The starting design was a nanobody directed at ClpS, the adapter protein of the ATP-dependent Clp protease, from Actinomycetes. It lay against a mostly helical surface of the target, using its framework as well as its three complementarity-determining regions (CDRs). All structures and outcomes given here were computed with a structural model, and although plausible, they have not been checked by experiment.

Target sequence: MTAESAPGTRSQAQVLERPQTTRRWCTVVHDDPVNTMSYVTWVFRSYFGFSKAVARARMLEVHTRGRAVVSRGARERMEVDVAAMHSYGLRATLEPLGADGEPGSDPAGAGA

Starting nanobody: EVQLVESGGGVVQPGGSLRLSCAASGFTFRDFNMYWYRQAAGIERELIASINDEGITNYVDSVKGRFTISRDNSENTMYLQMNSLRAEDTGLYYCAATDMSLGGRDRRLYWGQGTLVTVSS

Computed backbone of the complex, before any changes:
């Protein structure tokens, strides 16, 4: 199941297939002047379940490059992840992914 | 088996109010983060409000100050109080949930069937 990206595919969901076009999205966390590096690392571990090494790498991306992609997937699930980051006090945005699987690239098209 | 059933939708005039409910069963409700999504005709479903297991809320700008999400863990129910309704609030409103007792990548987004809200004069 693309359950994260395909609303209503569970047993109580409509039995019809989702539309054939699915644009991928991502959650991007941005640097901010308030939150410490250790706090950001802890959030990434606690919410996303990253290993210590992965969480630290994403945090360092935020710190040194100003932003990091922390999750990719269907829009609805990325909205959940963005809301979660906001609940932790982090700056986060929902961004579409391009053809290369990165934000800021042109989209792969709408897909038909 | 996680089940979410929305209710409380209906027809209301602009400026009016409605209260939506989402009755949940099949899980330990207090361990879940809860969400309201809205789908207007012709567009993709959008998250409009969330409430986590600690009661922290978030809203999109278009509903901030007009809508209030809340939860009653003793009744296994989430609510959306919608005030100052506008025509653009018309749509299907879906309850959704994630199980926060699971590790990050194992969390699934569960969906209800939706309840229709129509704002028209």
């Amino acid at each position: 199941m693309t359950a994260e990206s395909a609303p209503g595919t569970r047993s109580q969901a409509q039995v019809l297939e989702r539309p054939q076009t699915t644009r991928r999205w991502c959650t991007v966390v941005h640097d901010d002047p308030v939150n410490t590096m250790s706090y950001v690392t802890w959030v990434f571990r606690s919410y996303f379940g990253f290993s210590k090494a992965v969480a630290r790498a994403r945090m360092l991306e935020v710190h040194t490059r100003g932003r990091a992609v922390v999750s990719r997937g269907a829009r609805e699930r990325m909205e959940v992840d963005v809301a979660a980051m906001h609940s932790y006090g982090l700056r986060a945005t929902l961004e579409p992914l391009g053809a290369d699987g990165e934000p800021g690239s042109d989209p792969a098209g709408a897909g038909a | 088996e996680v089940q979410l059933v929305e209710s409380g939708g209906g027809v209301v005039q602009p400026g009016g109010s409605l209260r939506l409910s989402c009755a949940a069963s099949g899980f330990t409700f207090r361990d879940f983060n809860m969400y309201w999504y809205r789908q207007a005709a012709g567009i993709e479903r959008e998250l409009i409000a969330s409430i986590n297991d600690e009661g922290i809320t978030n809203y999109v700008d278009s509903v901030k100050g007009r809508f209030t999400i809340s939860r009653d863990n003793s009744e296994n129910t989430m609510y959306l109080q919608m005030n100052s309704l506008r025509a653009e609030d018309t749509g299907l409103y879906y309850c959704a949930a994630t199980d926060m007792s699971l590790g990050g990548r194992d969390r699934r987004l569960y969906w209800g069937q939706g309840t229709l809200v129509t704002v028209s004069s």

Residues are numbered sequentially along each chain, without an antibody numbering scheme. In the binder's framework, Y37 rested on target E76 and hydrogen-bonded to its backbone, E44 formed a salt bridge with target R75, L47 met target E79 through packing and a backbone hydrogen bond, and W111 touched target P7 and E76. Y35 in CDR1 covered target V80, while I56 and N58 in CDR2 met target S87. From CDR3, M100 and R107 engaged target Y47, the backbones of G104 and R107 hydrogen-bonded to target R77, and L109 lay across target E76 and V80.

Each trial made one or more replacements in the incumbent, the best binder design up to that point.

## Trial 1: R105L

R105, in CDR3, only grazed target F48. With leucine there, predicted binding was greatly reduced, and the starting design was kept. The variant could not be placed reliably on the target, and so slight an original contact does not explain the loss.

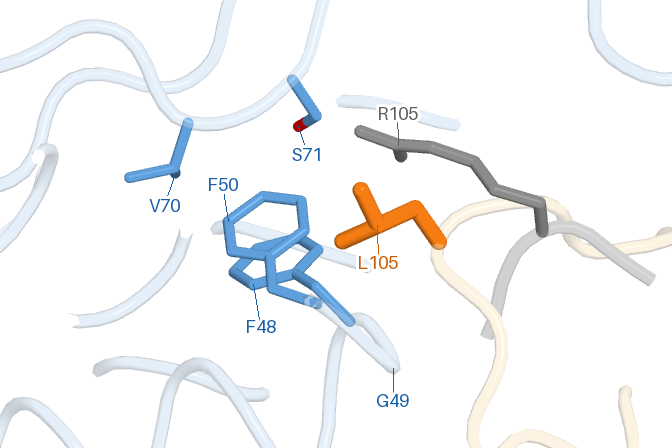
R105L overlaid on the earlier pose near target F48, G49 and F50, with the old side chain gray, the new one orange and target residues blue. In every panel, a dashed line is a polar contact in that particular model; a bond that most other predictions lack is treated as absent in the text.

## Trial 2: Y35G

This replacement removed the CDR1 ring that covered target V80. Computed binding went down sharply, and no dependable pose emerged. Glycine has no side chain to bury against a valine, so the loss of hydrophobic packing was the likely cause.

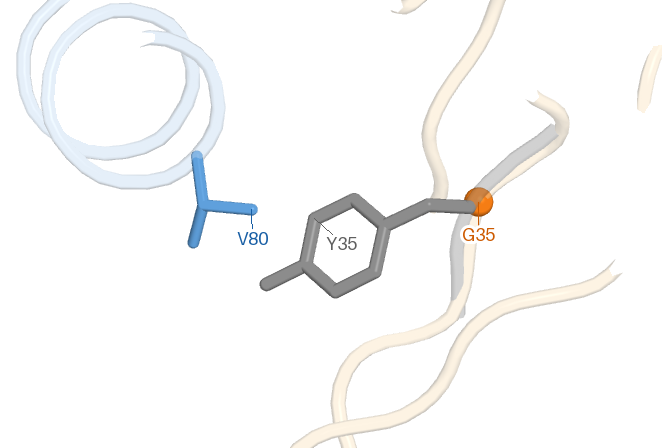
Y35G overlaid on the earlier pose, beside target V80.

## Trial 3: G104I

G104 in CDR3 hydrogen-bonded to target R77 through its backbone. The isoleucine variant was a better predicted binder and became the incumbent. In a shifted pose, I104 packed against target Y47 and F48 instead, while binder R107 lost its packing on Y47. Covering these aromatic residues with a nonpolar side chain probably outweighed the contacts given up.

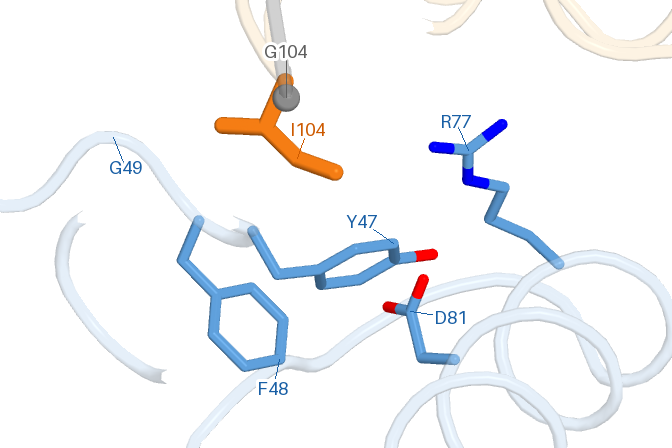
G104I among target Y47, F48, G49 and R77.

## Trial 4: I104L/R107S/Y110W

Within CDR3, I104 lay on target Y47 and F48, R107 hydrogen-bonded to target Y47 and R77, and Y110 had no lasting contact. Replacing them together was predicted to be very damaging. No trustworthy pose resulted; serine may have been too short to reach the Y47 backbone, but its effect was not isolated.

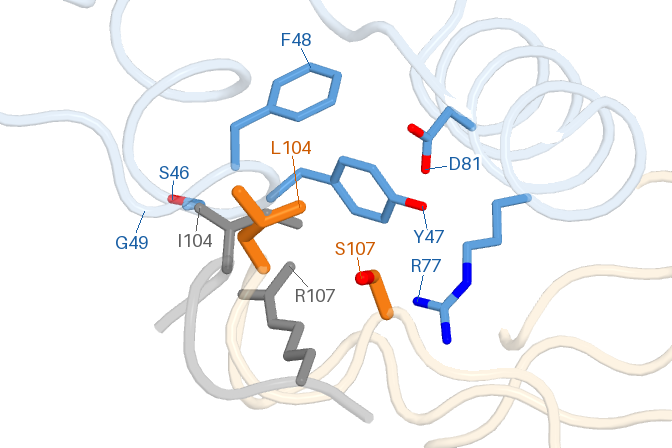
I104L and R107S near target Y47, F48 and R77.

## Trial 5: Y35M/M100A/R108Q

Y35 covered target V80, while in CDR3 M100 leaned on target Y47 and R108 brushed target R77. The variant was far inferior by the score, and its placement was uncertain. Losing a rigid ring and shortening a methionine may have weakened separate hydrophobic contacts at once.

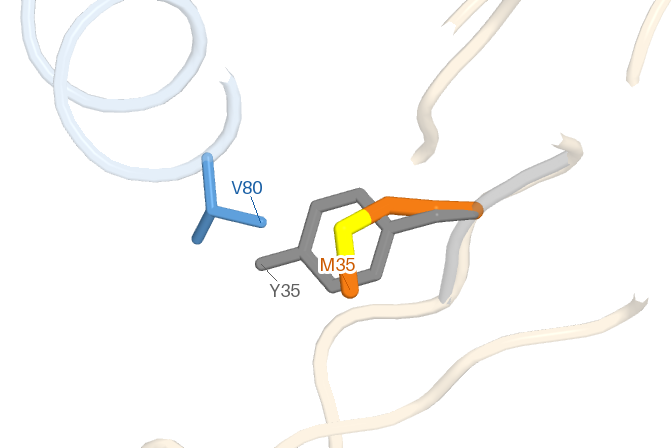
Y35M overlaid on the earlier pose, beside target V80.

## Trial 6: N33W

N33 in CDR1 made no persistent contact with the target. Predicted binding was improved by tryptophan, and the incumbent now carried N33W/G104I. The pose adjusted, with W33 settling against target Y47, A84 and Y88. Its broad indole ring apparently spanned a hydrophobic patch that the small, polar asparagine had left unused.

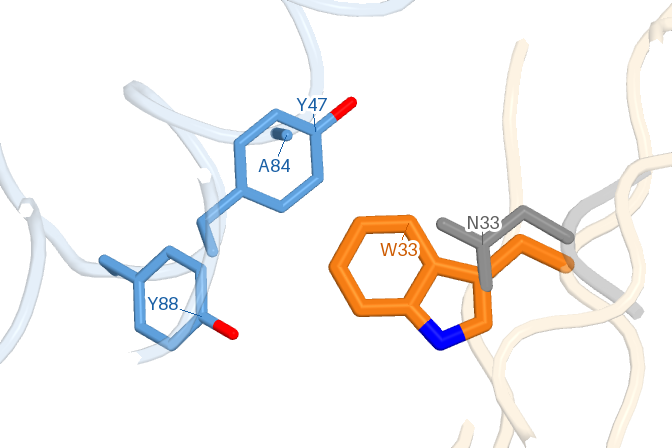
N33W with target Y47, A84 and Y88.

## Trial 7: T98W

T98 in CDR3 made only glancing contact with target R77. Tryptophan here gave a much poorer predicted binder. W98 did pack against target V80, but the pose moved, suggesting that the ring was too bulky to fit without disturbing the surrounding interface.

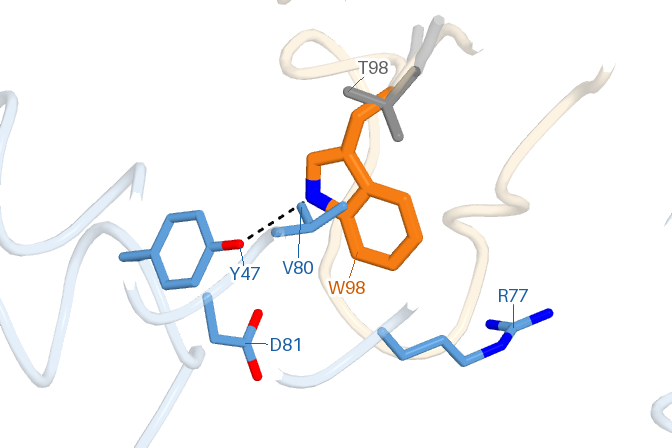
T98W with target Y47, R77, V80 and D81.

## Trial 8: W33Y/Y35N/R108V

W33 spanned target Y47, A84 and Y88, Y35 covered target V80, and R108 skimmed target R77. Computed binding fell steeply when all were replaced. The model found no convincing pose, plausibly because both CDR1 positions had lost nonpolar surface, although the valine may also have contributed.

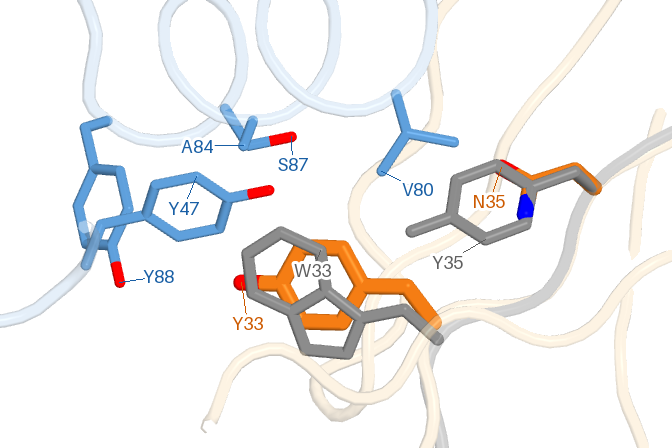
W33Y and Y35N overlaid on the earlier pose, near target Y47, V80, A84 and Y88.

## Trial 9: W33F

Here only the tryptophan lying on target Y47, A84 and Y88 was exchanged, for a smaller aromatic residue. Predicted binding was severely reduced. In an altered pose, F33 scarcely reached target Y47 and A84 and no longer packed on Y88. The patch seemed to need the full extent of the indole, beyond aromatic character alone.

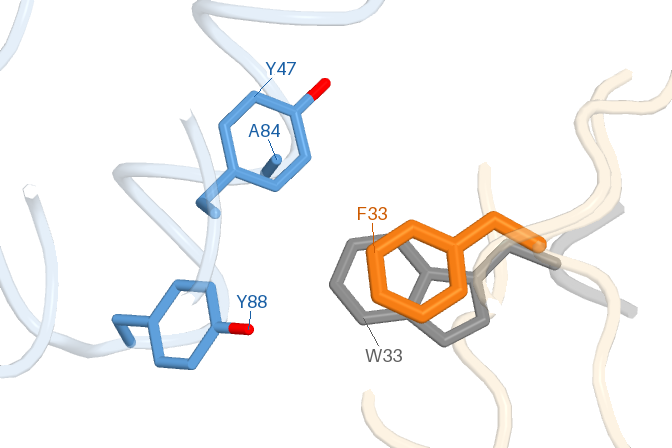
W33F with target Y47, A84 and Y88.

## Trial 10: Y35W/M100I/R108L

These replacements altered the residues packed on target V80 (Y35) and Y47 (M100), along with R108 at the edge of target R77. By the score the result was far inferior, and it had no reliable pose. All the new side chains were hydrophobic, which suggests that nonpolar character could not substitute for fit.

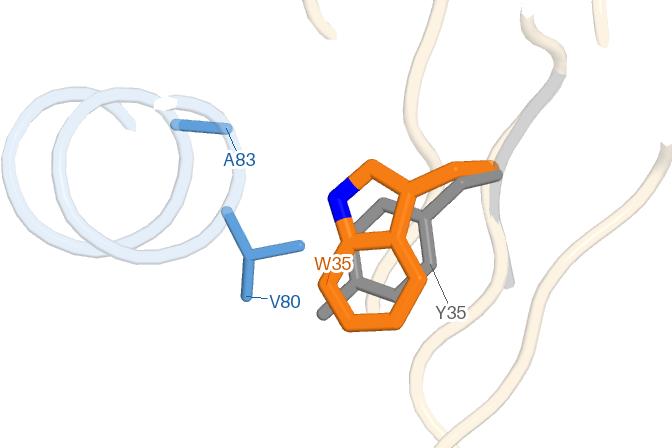
Y35W overlaid on the earlier pose, near target V80 and A83.

## Trial 11: I56Y/I104Q/R107L

In the incumbent, I56 of CDR2 touched target S87, I104 rested on target F48, and R107 hydrogen-bonded to the backbone of target Y47. The combination was predicted to be highly damaging and could not be positioned with confidence. Glutamine put a polar group at a hydrophobic contact, and a leucine side chain cannot donate a hydrogen bond, but the blame could not be apportioned.

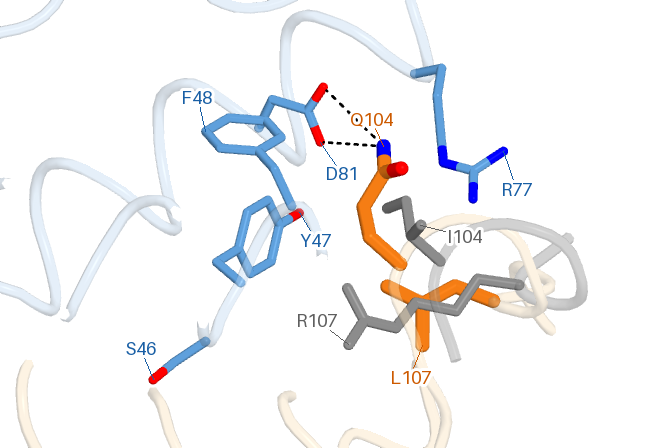
I104Q and R107L near target Y47, F48 and R77.

## Trial 12: T98G

The threonine that lightly touched target R77 was replaced by glycine. Computed binding went down a long way. The shifted pose nevertheless gained hydrogen bonds from binder Y35 to target S87 and from binder N58 to the backbone of target H86. These contacts do not explain the result; glycine may have loosened the base of CDR3.

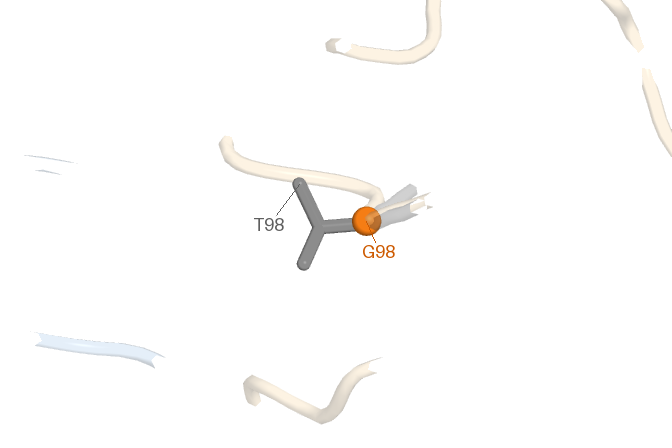
T98G with the old binder overlaid on the new pose and no target residue close enough to draw.

## Trial 13: N58Y

N58 in CDR2 hydrogen-bonded to target S87 and to the backbone of target A83. Tyrosine was predicted to be tolerated, with essentially no change, and the incumbent kept its asparagine. As the pose shifted, Y58 lay against target A83 and H86, so new packing seems to have roughly offset the lost hydrogen bonds.

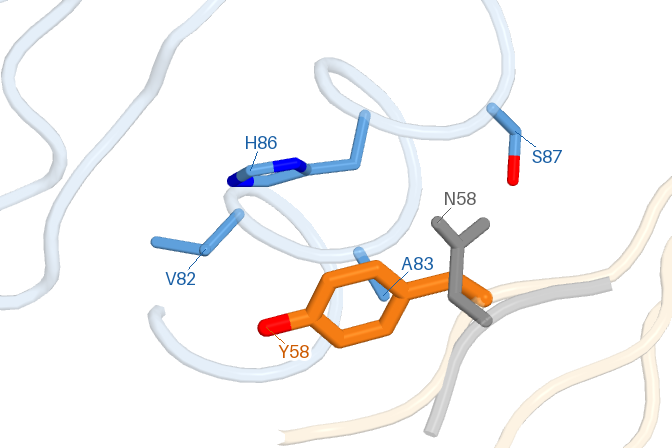
N58Y with target A83, H86 and S87.

## Trial 14: S50G/N52D/R107K

In CDR2, S50 and N52 made marginal contact with target A83 and S87, respectively, while R107 in CDR3 bonded to the target Y47 backbone. This variant was a far poorer predicted binder, with no settled pose. Lysine keeps the charge of arginine but not its hydrogen-bonding geometry; that difference, or the flexibility and negative charge added to CDR2, could have been responsible.

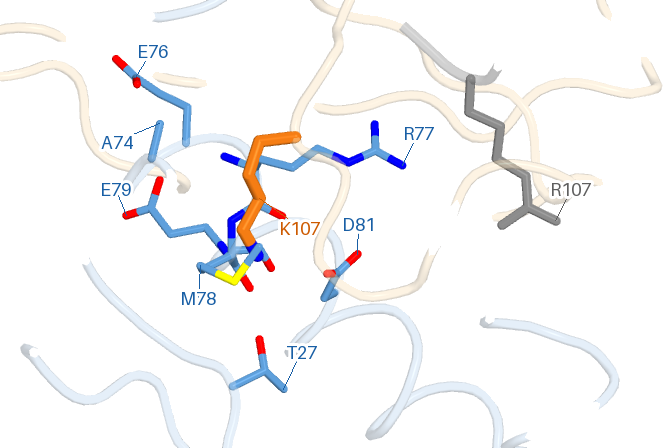
R107K overlaid on the earlier pose, with target E76, R77, E79 and D81.

## Trial 15: W33L/I56Q/M100F

W33 covered target Y47, A84 and Y88, I56 met target S87, and M100 also lay on target Y47. Predicted binding was much reduced, and no credible pose was found. Since phenylalanine had already been a poor substitute for W33, leucine probably also fell short, whatever the other replacements did.

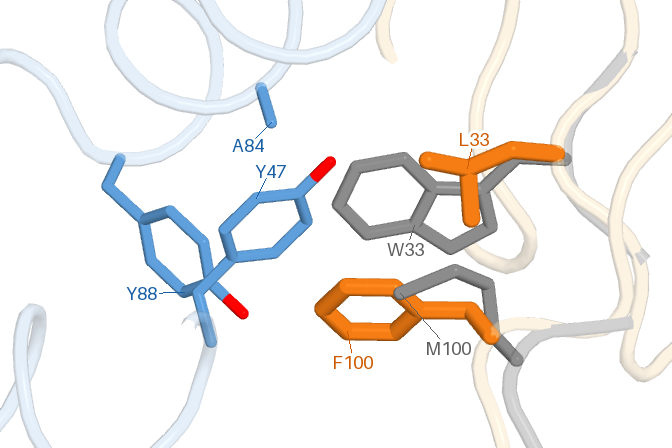
W33L and M100F overlaid on the earlier pose, near target Y47, A84 and Y88.

## Trial 16: N58E/R107M/R108Y

N58 hydrogen-bonded to target A83 and S87, R107 did so to target Y47, and R108 just reached target R77. Computed binding dropped heavily, leaving the pose undetermined. Methionine cannot reproduce the side-chain hydrogen bond of arginine, and the binder's more negative charge may have been unwelcome near target E76 and E79.

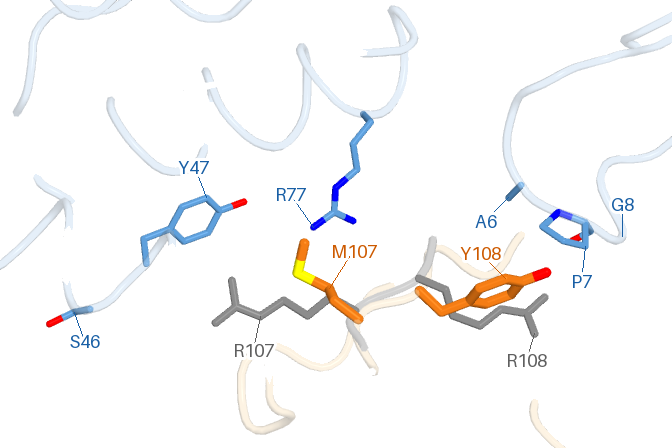
R107M and R108Y overlaid on the earlier pose, with target P7, S46, Y47 and R77.

## Trial 17: I104L

The isoleucine resting on target F48 was exchanged for its isomer, this time alone. The variant was inferior by the score. L104 still packed on target F48, though in a shifted pose. The contacts leave the difference unexplained, but the branch next to the backbone in isoleucine may have restrained the loop more effectively.

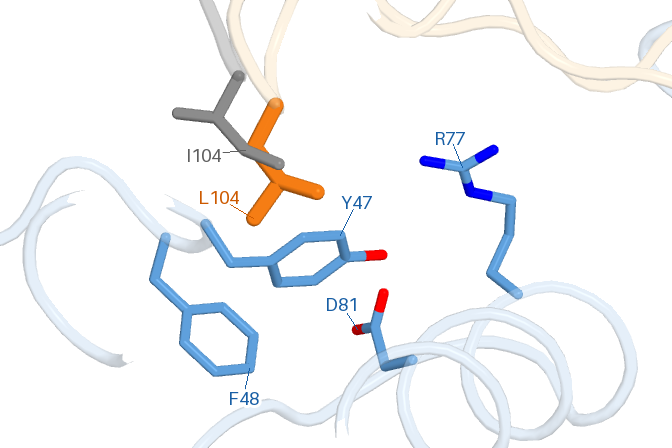
I104L with target Y47, F48, R77 and D81.

## Trial 18: Y35W

The tyrosine over target V80 was enlarged without any accompanying replacement. This was predicted to be strongly damaging. W35 packed on target A83 and hydrogen-bonded to its backbone and to target S87. However, the pose moved, binder E44 lost its salt bridge with target R75, and binder L109 left target V80. The local gains apparently cost more valuable contacts elsewhere.

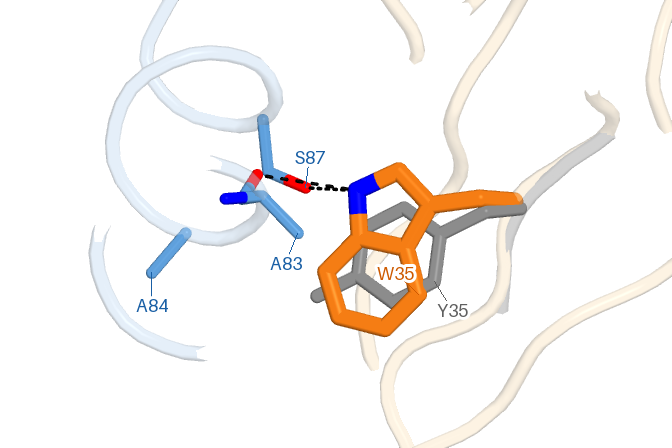
Y35W near target A83, A84 and S87, with the old binder overlaid on the new pose.

## Trial 19: R30S/T98I/I104P

R30 in CDR1 had no stable contact, T98 grazed target R77, and I104 lay on target F48. Computed binding went up, and the variant became the incumbent. In the adjusted pose, I98 packed against target R77 and V80, P104 covered target Y47, F48 and G49, and S30 remained uninvolved. Isoleucine may have added nonpolar surface while keeping the branched shape of threonine, and proline may have stiffened the loop, but no replacement could be credited individually.

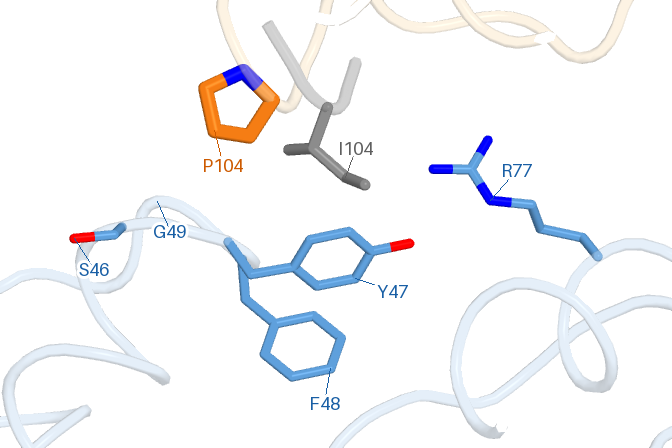
I104P with target Y47, F48, G49 and R77.

## The final design and the target's preferences

The best design of the series carried R30S/N33W/T98I/G104P relative to the start. It was a far better predicted binder than the starting design, and its interface was modelled with confidence.

Final nanobody: EVQLVESGGGVVQPGGSLRLSCAASGFTFSDFWMYWYRQAAGIERELIASINDEGITNYVDSVKGRFTISRDNSENTMYLQMNSLRAEDTGLYYCAAIDMSLGPRDRRLYWGQGTLVTVSS

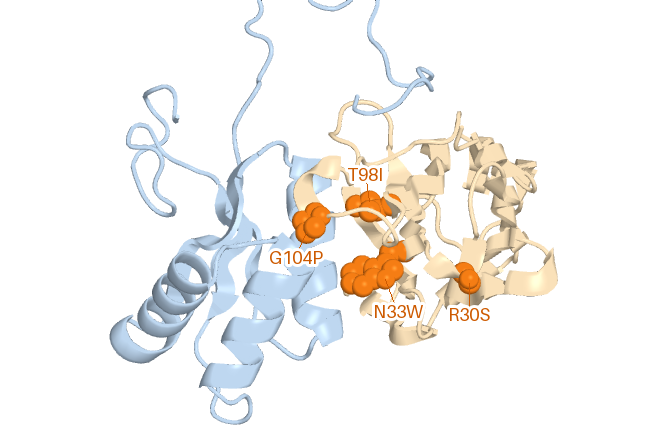
The whole final complex, with the target pale blue, the binder pale orange and side chains that differ from the start as orange spheres.

The predictions favored a binder that covered the hydrophobic surface around target Y47, F48, V80, A84 and Y88 with closely fitted side chains. In CDR1 this meant tryptophan at 33 and tyrosine at 35. In CDR3 it meant a compact, conformationally restricted nonpolar residue at 104, either isoleucine or, in the best combination, proline alongside isoleucine at 98. Binder M100 and R107, both engaging target Y47, appeared worth keeping, although they were only replaced in groups. Position 58 accepted either a hydrogen-bonding asparagine or a packing tyrosine.

In the final model, framework residues Y37, L47 and W111, with L109 from CDR3, held the target helix around E76 and E79, while binder E44 and R45 formed salt bridges with target R75 and E76, respectively. These positions were never varied, so their importance is inferred from contacts alone.

The predictions disfavored a smaller residue at 33, glycine or tryptophan at 35 or 98, and leucine in place of I104 or R105. New contacts alone did not ensure better predicted binding, which seemed to depend on side chains that filled the available space while preserving the fit of the wider interface.